An antibody Fv against an Acidobacteriota archease domain-containing protein

An arginine on a surface loop is the landmark of this site on the target, an archease domain-containing protein from Acidobacteriota. Around it lie a helix, several strands and a second loop. Every structure and binding outcome here is a computer prediction, and none has been measured in an experiment.

The target sequence is: MDFEEIEHTADWAFRVRGRSLAKLLENAAHAMAALDGLGSAGKSSVMRETEVEGVDRETLLVNWLNEILYLEQTHREVYDRFHILEVSDTHLRAQFYGCTSGDRVTHIKAATFHNLQIEQTPEGFEATVVLDV

The starting antibody Fv is: VH: QVQLVQSGAEVKKPGASVKVSCKASGYTFTTYPINWMRQAPGQGLEWMGWIDPLNGNTKYADKFQGRVTFTLDTSISTAYMELSRLRSDDTAVYYCARERDGDSGFLYWGQGTLVTVSS VL: DVVMTQSPLSLPVTLGQPASISCRSSQSLVYFGVDNLLHWYLQKPGQSPQLLIYKASNRLSGVPDRFSGSGSGTDFTLKISRVEAEDVGVYYCMQDLQEPDTFGQGTKLEIK

In silico complex, binder last:
Amino acid sequence: MDFEEIEHTADWAFRVRGRSLAKLLENAAHAMAALDGLGSAGKSSVMRETEVEGVDRETLLVNWLNEILYLEQTHREVYDRFHILEVSDTHLRAQFYGCTSGDRVTHIKAATFHNLQIEQTPEGFEATVVLDV
Amino acid sequence: QVQLVQSGAEVKKPGASVKVSCKASGYTFTTYPINWMRQAPGQGLEWMGWIDPLNGNTKYADKFQGRVTFTLDTSISTAYMELSRLRSDDTAVYYCARERDGDSGFLYWGQGTLVTVSS
Amino acid sequence: DVVMTQSPLSLPVTLGQPASISCRSSQSLVYFGVDNLLHWYLQKPGQSPQLLIYKASNRLSGVPDRFSGSGSGTDFTLKISRVEAEDVGVYYCMQDLQEPDTFGQGTKLEIK
Repeated sequence: MDFEEIEHTADWAFRVRGRSLAKLLENAAHAMAALDGLGSAGKSSVMRETEVEGVDRETLLVNWLNEILYLEQTHREVYDRFHILEVSDTHLRAQFYGCTSGDRVTHIKAATFHNLQIEQTPEGFEATVVLDV
Repeated sequence: QVQLVQSGAEVKKPGASVKVSCKASGYTFTTYPINWMRQAPGQGLEWMGWIDPLNGNTKYADKFQGRVTFTLDTSISTAYMELSRLRSDDTAVYYCARERDGDSGFLYWGQGTLVTVSS
Repeated sequence: DVVMTQSPLSLPVTLGQPASISCRSSQSLVYFGVDNLLHWYLQKPGQSPQLLIYKASNRLSGVPDRFSGSGSGTDFTLKISRVEAEDVGVYYCMQDLQEPDTFGQGTKLEIK
């Protein structure tokens, strides 16, 4: 996974990179799943498809992560593979995979906008995401 | 299904330029960068860089910086690689490739374009 | 640049026998303590490279289960449990942790 955990407050945070916006979004979802620790054993029994919108890249990223959390809670599932099928600065379409969660419950309440800025660098995109737990 | 289809073989003289096309289909072209590799005869693969169709950003491997240019025509879902000031050691098969959805590794490759540089 | 070193460079194998290919990187390929950004490709005669294994050990859908990848850090192995005629070609490892992306020299697998 293309992220690193940042330990400096009571909240969880991670820094994520991608050479493209699609990769940044996929890596962010992977990072959140890894920090949550509820992932599957690599064989999925569930696939879902969704579309997410935002007014800018930062909003799109936050809405994406929160849509994953919403769908996990709503369907009692845990996702650990994420494919971006389409992306722009304000829209994405994605497929993602996982399994039923049973009685397992995420500690993550939401992805937040706290100090969020997606930066473009010569290596692509990077961002630091703060999670409310 | 994702496909990358490249332009045909070319023969060039030293000092000339070559422009190879890579037409993408089966996905939304602006979603993923197009990467370029080459393979000299009897040799291994060498990464040349990428172009991101979403924003036009490019990365060039240092070895090719100043000689290679990646461009796009998004209206026909096509990426181009132009290599200038050709030398005989630029003789190679040139490939475009795209990363796998959701993870790393180049899953989709063009069929390759042989560029021969000879006097 | 990360240097990728494969061995052997030539691998003649009897049909039905196992094969093993080593790939060593000049730097650790571990990202976030868990992922190894090391991929294996097969280039069959006259064809483009095809992805077999991504992130050291994940077999791509459609790749036969006789192929497996293992290893971590700087040392990686591709194994074929029973070589078939269709497995002939050149095998490459590749890293994409640090640009430039770099490939091993290739291992030519042949049926003897």

Binder residues are marked heavy or light, and numbering runs sequentially along each chain. Each mutant is made from the working design, meaning the best design so far, and compared with it.

The first mutant has histidine in place of light Phe32, which rests against target Asp2 and Phe3 from CDR-L1. Is it predicted to bind more tightly or more loosely? More loosely, so phenylalanine stays. The mutant has no reliable modelled pose, though a polar imidazole may suit this spot less well than the phenyl ring does.

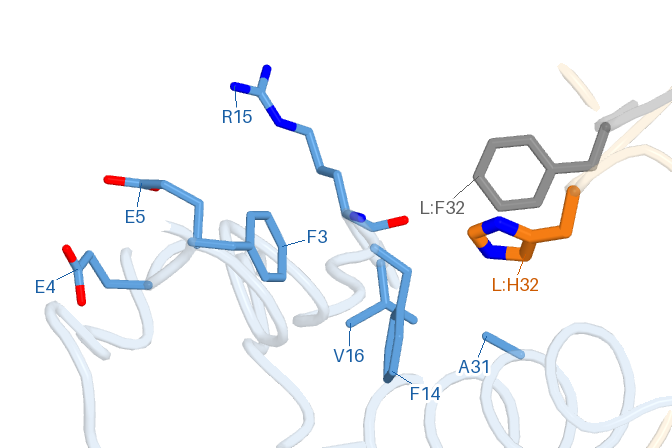
Histidine (orange) in place of light Phe32 (gray), with target residues in blue, including Phe3, Glu4 and Arg15. Here and below, any dashes link polar atoms that lie close in one sampled model; the text counts only contacts that most of the models share.

Heavy Leu54, in CDR-H2, lies against Leu21 of the target helix. Is any binding penalty expected from valine in its place? Yes, and leucine is kept. The new contacts are uncertain, but valine is shorter and may fall short of its hydrophobic partner.

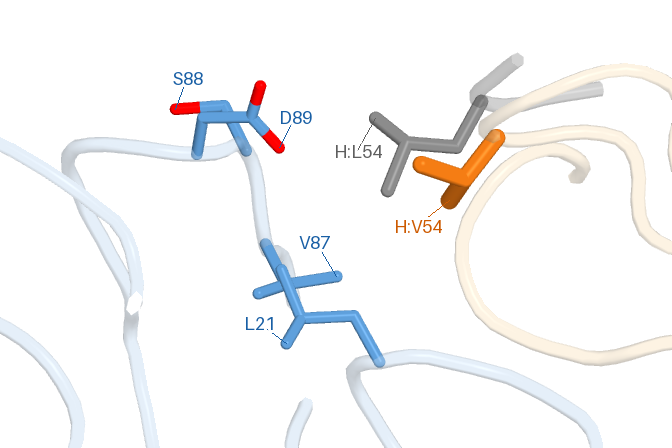
Valine in place of heavy Leu54, with target Leu21, Val87 and Ser88.

Proline in place of heavy Leu54 now accompanies histidine in place of light Phe32, changing the neighbors of target Leu21, Asp2 and Phe3. Would the pair strengthen the predicted grip? No, it weakens it greatly, and no dependable pose emerges. Histidine is already unfavorable alone, and proline may add to the cost by constraining CDR-H2.

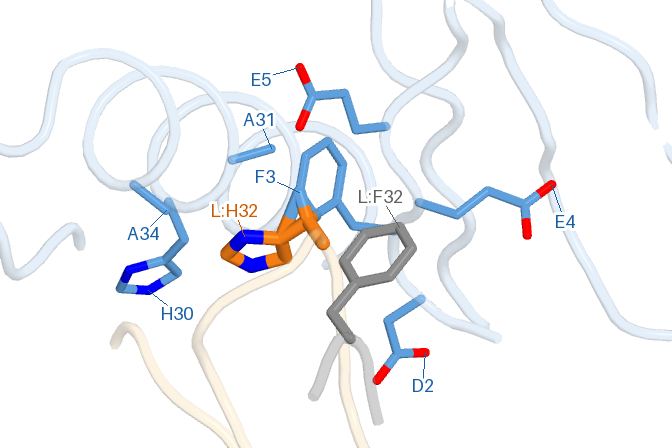
Histidine in place of light Phe32 in the double mutant, with target Asp2, Phe3 and Glu4.

Heavy Asp103, in CDR-H3, hydrogen-bonds through its backbone to target Lys23. With lysine in its place, is computed binding tighter or looser? Far looser, so aspartate remains. The mutant cannot be placed with confidence, but reversing the charge beside a target lysine probably turns attraction into repulsion.

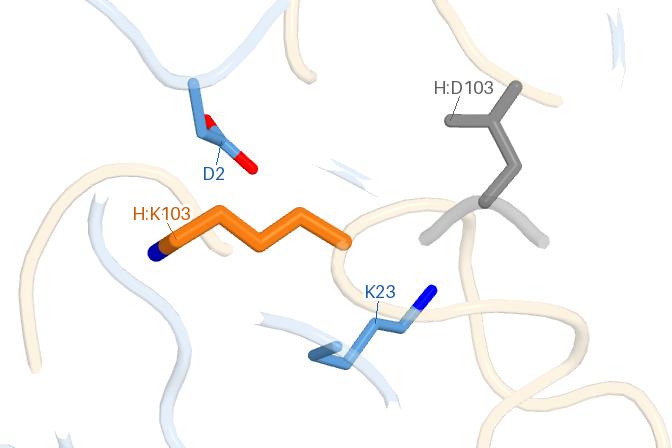
Lysine in place of heavy Asp103, overlaid on the earlier pose, with target Asp2 and Lys23.

The next mutant has isoleucine in place of heavy Glu99, which forms a salt bridge with target Lys23, and leucine in place of light Asp35, which has no consistent target partner. Is there a predicted penalty? Yes, a large one, and both are set aside. The pose is unresolved. Loss of the salt bridge is a plausible cause, although the two effects cannot be separated.

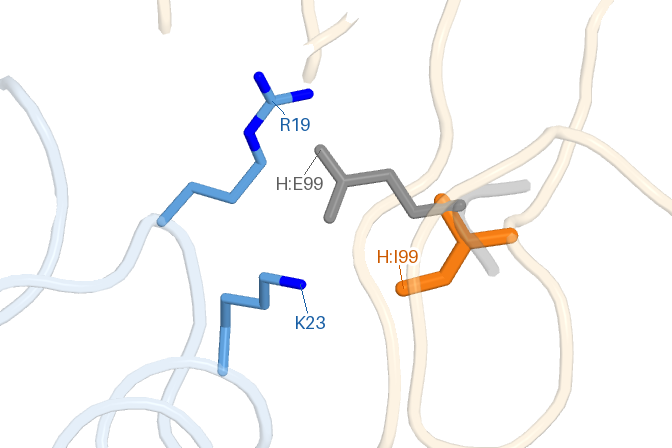
Isoleucine in place of heavy Glu99, with target Arg19 and Lys23.

Heavy Tyr32 hydrogen-bonds to target Glu26 and the backbone of target Ile84, while light Tyr31 lies against target Met1, Asp2 and Phe3. Would glycine in place of heavy Tyr32, with isoleucine in place of light Tyr31, strengthen the modelled hold? No, it becomes much weaker, with no trustworthy pose. Glycine cannot supply tyrosine's side-chain bonds and isoleucine lacks its flat ring, so either could be responsible.

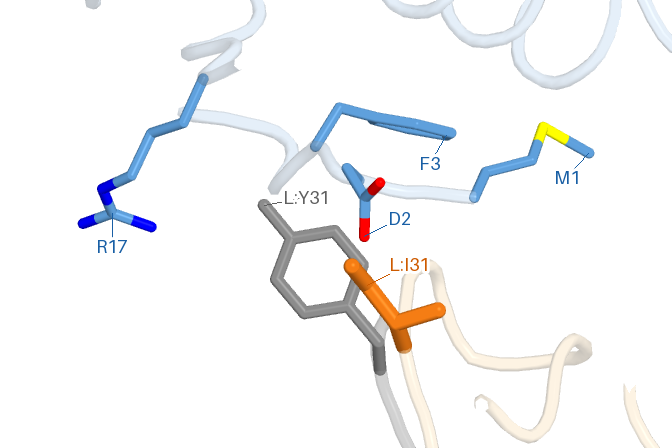
Isoleucine in place of light Tyr31, overlaid on the earlier pose, with target Met1, Asp2 and Phe3.

Heavy Thr31 touches target Ile84 and hydrogen-bonds to the backbone of target Leu85, and light Glu99 pairs its charge with target Arg19. With asparagine in place of heavy Thr31 and phenylalanine in place of light Glu99, is predicted binding tighter or looser? Far looser, and neither is kept. The geometry is uncertain, but phenylalanine cannot form the salt bridge, and asparagine may fit the strand poorly.

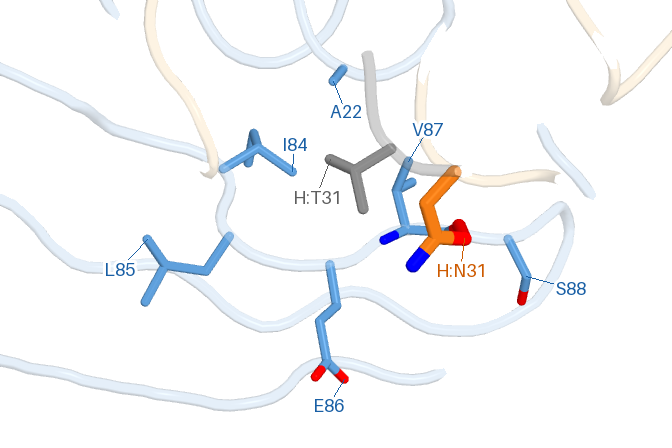
Asparagine in place of heavy Thr31, with target Ile84, Leu85 and Glu86.

Does arginine in place of heavy Glu99, the CDR-H3 partner of target Lys23, carry any computed penalty? Yes, a severe one. No convincing pose results, and the likely reason is that a positive side chain now faces a positive patch formed by target Lys23 and Arg19.

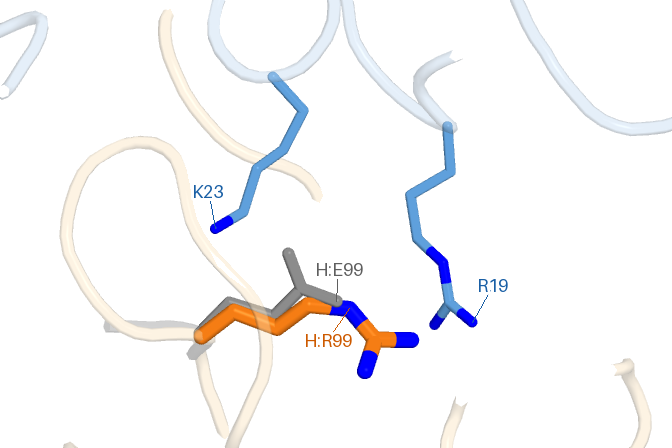
Arginine in place of heavy Glu99, overlaid on the earlier pose, with target Arg19 and Lys23.

Would glutamine in place of heavy Glu99, again opposite target Lys23, strengthen the predicted grip? No, it weakens it sharply and leaves the pose in doubt. Glutamine has nearly the shape of glutamate and can still hydrogen-bond, which suggests that the negative charge itself matters here.

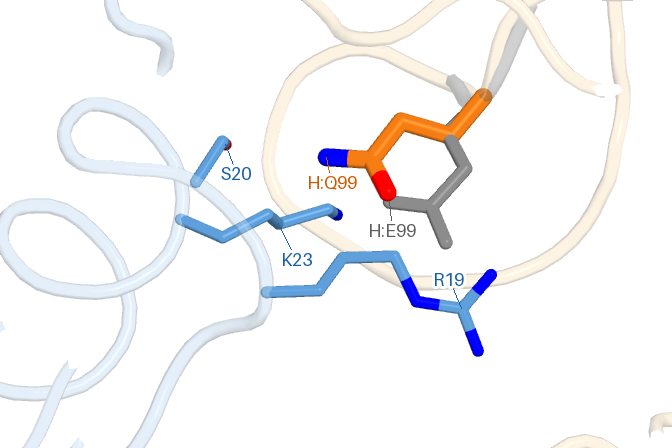
Glutamine in place of heavy Glu99, overlaid on the earlier pose, with target Arg19, Ser20 and Lys23.

Another mutant puts tyrosine in place of both heavy Trp50, which leans on target Arg19, and heavy Glu99, which pairs with target Lys23. Is it expected to be a tighter or a looser binder? Much looser, with no settled pose. The smaller ring at heavy position 50 may cover the arginine less well, but the missing acid could account for the result alone.

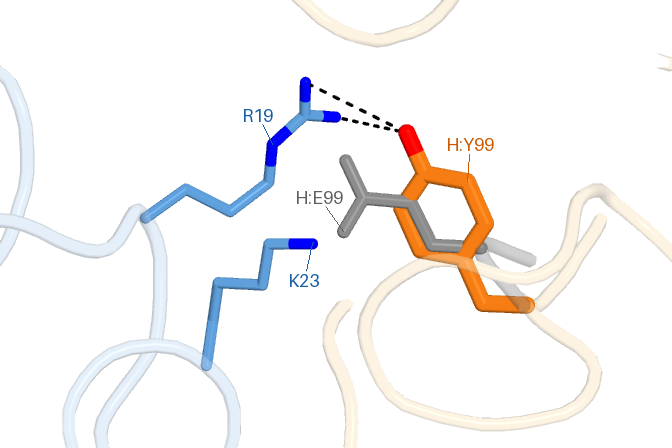
Tyrosine in place of heavy Glu99 in the double mutant, with target Arg19 and Lys23.

Light Asp96, in CDR-L3, only grazes target Arg19. Is any penalty predicted for tryptophan in its place? Yes, a large one, so aspartate stays. So faint a contact does not explain the loss, and the new arrangement is unclear. A bulky ring may crowd the arginine's surroundings while removing some of their negative charge.

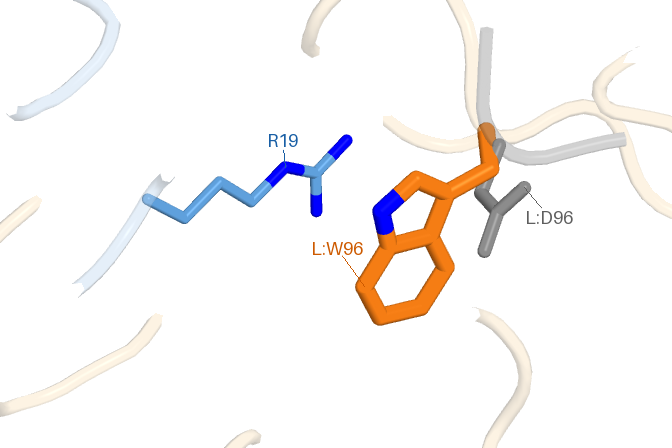
Tryptophan in place of light Asp96, with target Arg19.

Would tyrosine in place of heavy Glu99 alone, at the salt bridge to target Lys23, strengthen modelled binding? No, binding is predicted to be far weaker, again without a reliable pose. This substitution is thus harmful even with heavy Trp50 intact. Every replacement so far at this position removes the negative charge, which is probably their shared problem.

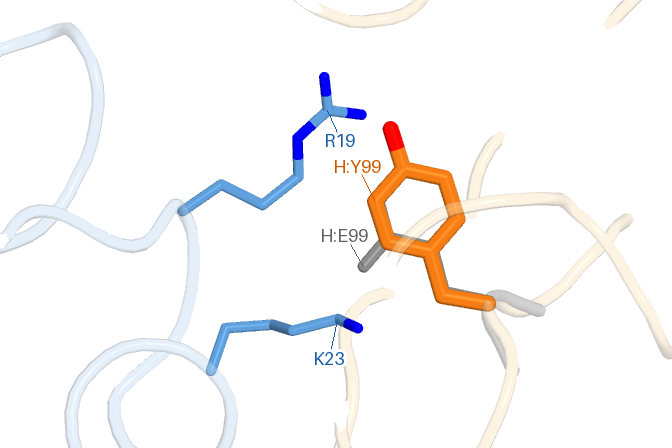
Tyrosine in place of heavy Glu99, overlaid on the earlier pose, with target Arg19 and Lys23.

Heavy Asn57, in CDR-H2, just brushes target Gln120. With glutamine in its place, is predicted binding tighter or looser? Far tighter, and this mutant becomes the working design. Heavy Gln57 lies against target Gln120 and hydrogen-bonds both to it and to the backbone of target Thr121. Heavy Trp50 also gains contact with target Glu123. The extra methylene probably brings the same amide chemistry within reach of these partners.

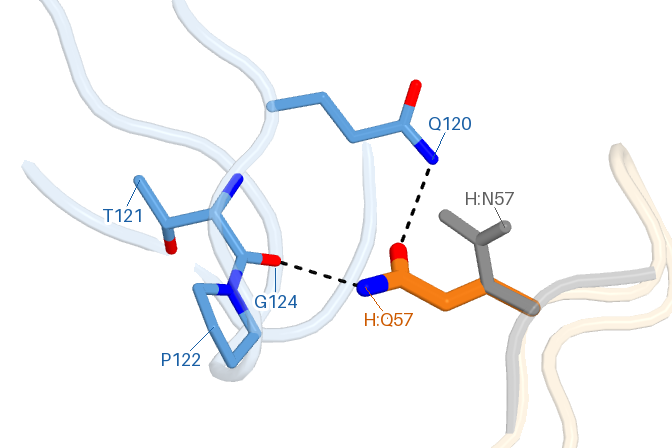
Glutamine in place of heavy Asn57, with target Gln120, Thr121 and Pro122.

Heavy Thr30, in CDR-H1, makes glancing contact with target Val87. Does aspartate in its place bring any computed penalty? Yes, a large one, and threonine is retained. The aspartate finds no steady partner, heavy Tyr32 loses contact with target Ala22, and heavy Arg100 comes close to the like-charged target Arg81. These shifts may outweigh a new hydrogen bond from heavy Thr28 to the backbone of target Leu85 and new contact between heavy Asp52 and target Ser20.

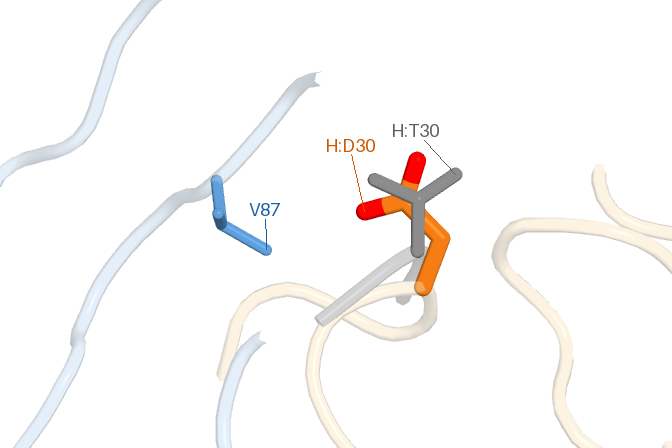
Aspartate in place of heavy Thr30, with target Val87.

In the working design, heavy Pro33 sits against target Arg19 and Ser20, while light Phe32 now only skims target Met1. Would alanine in place of heavy Pro33, with leucine in place of light Phe32, strengthen the predicted grip? Yes, and both are carried forward. The alanine keeps contact with target Arg19, and the leucine lightly touches target Met1 and Arg15. Heavy Trp47 now meets target Arg19, heavy Trp50 reaches target Gly124, and the backbone of heavy Thr31 bonds to target Ser20. Meanwhile heavy Glu99 loses a salt bridge it had formed with target Arg19, and heavy Asp101 stops packing against target His83. The interface may be resettling around the arginine, but neither substitution can be credited alone.

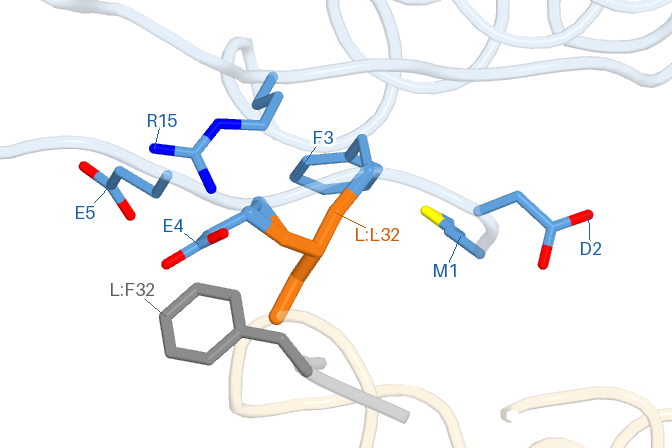
Leucine in place of light Phe32, with target Met1, Phe3 and Arg15.

Next comes threonine in place of light Leu32, which has only marginal contact with target Met1 and Arg15. Is computed binding tighter or looser? Tighter, and threonine joins the working design. It has no steady target contact, so the benefit appears indirect. Heavy Glu99 gains a hydrogen bond to target Ser20 and packing against target Lys23, and the backbone of heavy Gly102 bonds to target His30, while heavy Thr31 gives up its bond to target Ser20. A small side chain may suit this edge of the interface. Polarity alone seems insufficient, since histidine was unfavorable in the starting design.

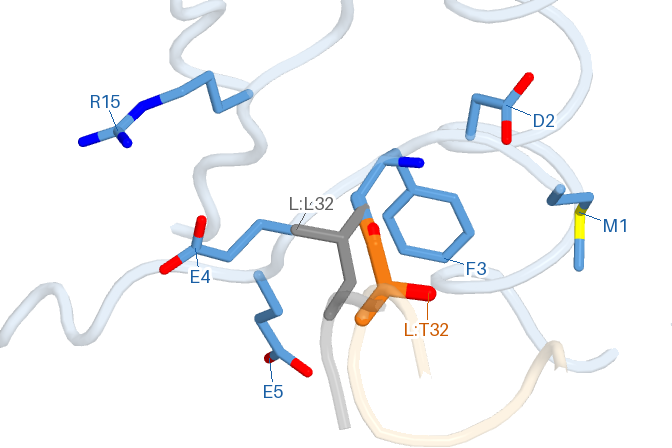
Threonine in place of light Leu32, with target Met1, Asp2 and Arg15.

Is any penalty expected from glutamine in place of heavy Asp103, whose backbone bonds to target Lys23? Yes, so aspartate stays. The backbone bond survives, but heavy Glu99 loses its hydrogen bond to target Ser20. Heavy Thr31 regains its bond to that serine, heavy Asp101 rests on target His83 again, and light Lys55 forms a salt bridge with target Asp2, apparently without making up the difference. Together with the larger loss for lysine, this suggests that negative charge is useful here.

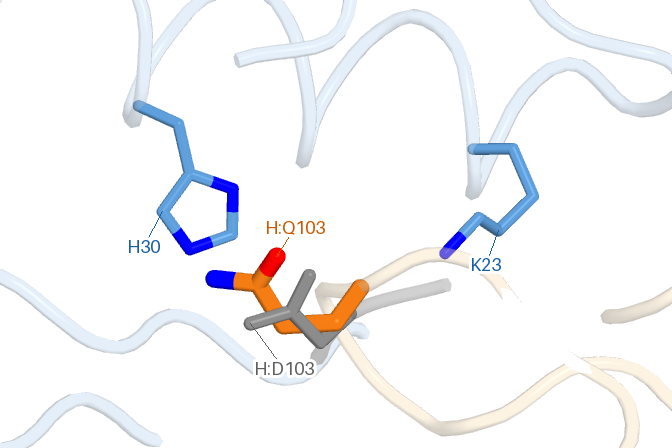
Glutamine in place of heavy Asp103, with target Lys23 and His30.

The best design overall has glutamine in place of heavy Asn57, alanine in place of heavy Pro33 and threonine in place of light Phe32. Its interface is modelled with confidence, and it is predicted to bind far better than the starting design.

Its sequence is: VH: QVQLVQSGAEVKKPGASVKVSCKASGYTFTTYAINWMRQAPGQGLEWMGWIDPLNGQTKYADKFQGRVTFTLDTSISTAYMELSRLRSDDTAVYYCARERDGDSGFLYWGQGTLVTVSS VL: DVVMTQSPLSLPVTLGQPASISCRSSQSLVYTGVDNLLHWYLQKPGQSPQLLIYKASNRLSGVPDRFSGSGSGTDFTLKISRVEAEDVGVYYCMQDLQEPDTFGQGTKLEIK

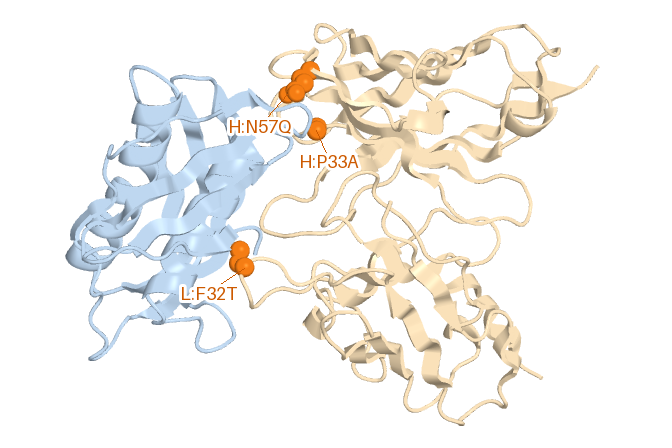
The whole final complex, with the target pale blue, the binder pale orange and side chains that differ from the start as orange spheres.

Against this target, the predictions favor acidic and aromatic side chains around the basic center of the site. Target Arg19 is held by salt bridges from light Glu99 and light Asp101, a hydrogen bond from heavy Asn35, and the rings of heavy Trp47 and heavy Trp50. Near target Lys23, single substitutions support acids at heavy positions 99 and 103.

Farther out, the predictions favor an amide long enough to reach target Gln120 and Thr121 from heavy position 57, and leucine at heavy position 54 against target Leu21. Heavy Thr31 and heavy Tyr32 offer hydroxyl groups to the target strand at Ile84 and Leu85, although each is tested only in a double mutant. Small side chains are accommodated at heavy position 33 and light position 32. The changes to avoid, by these predictions, are neutralizing or reversing the acids near target Lys23, shortening heavy Leu54, and placing a bulky ring at light position 96, histidine at light position 32 or aspartate at heavy position 30.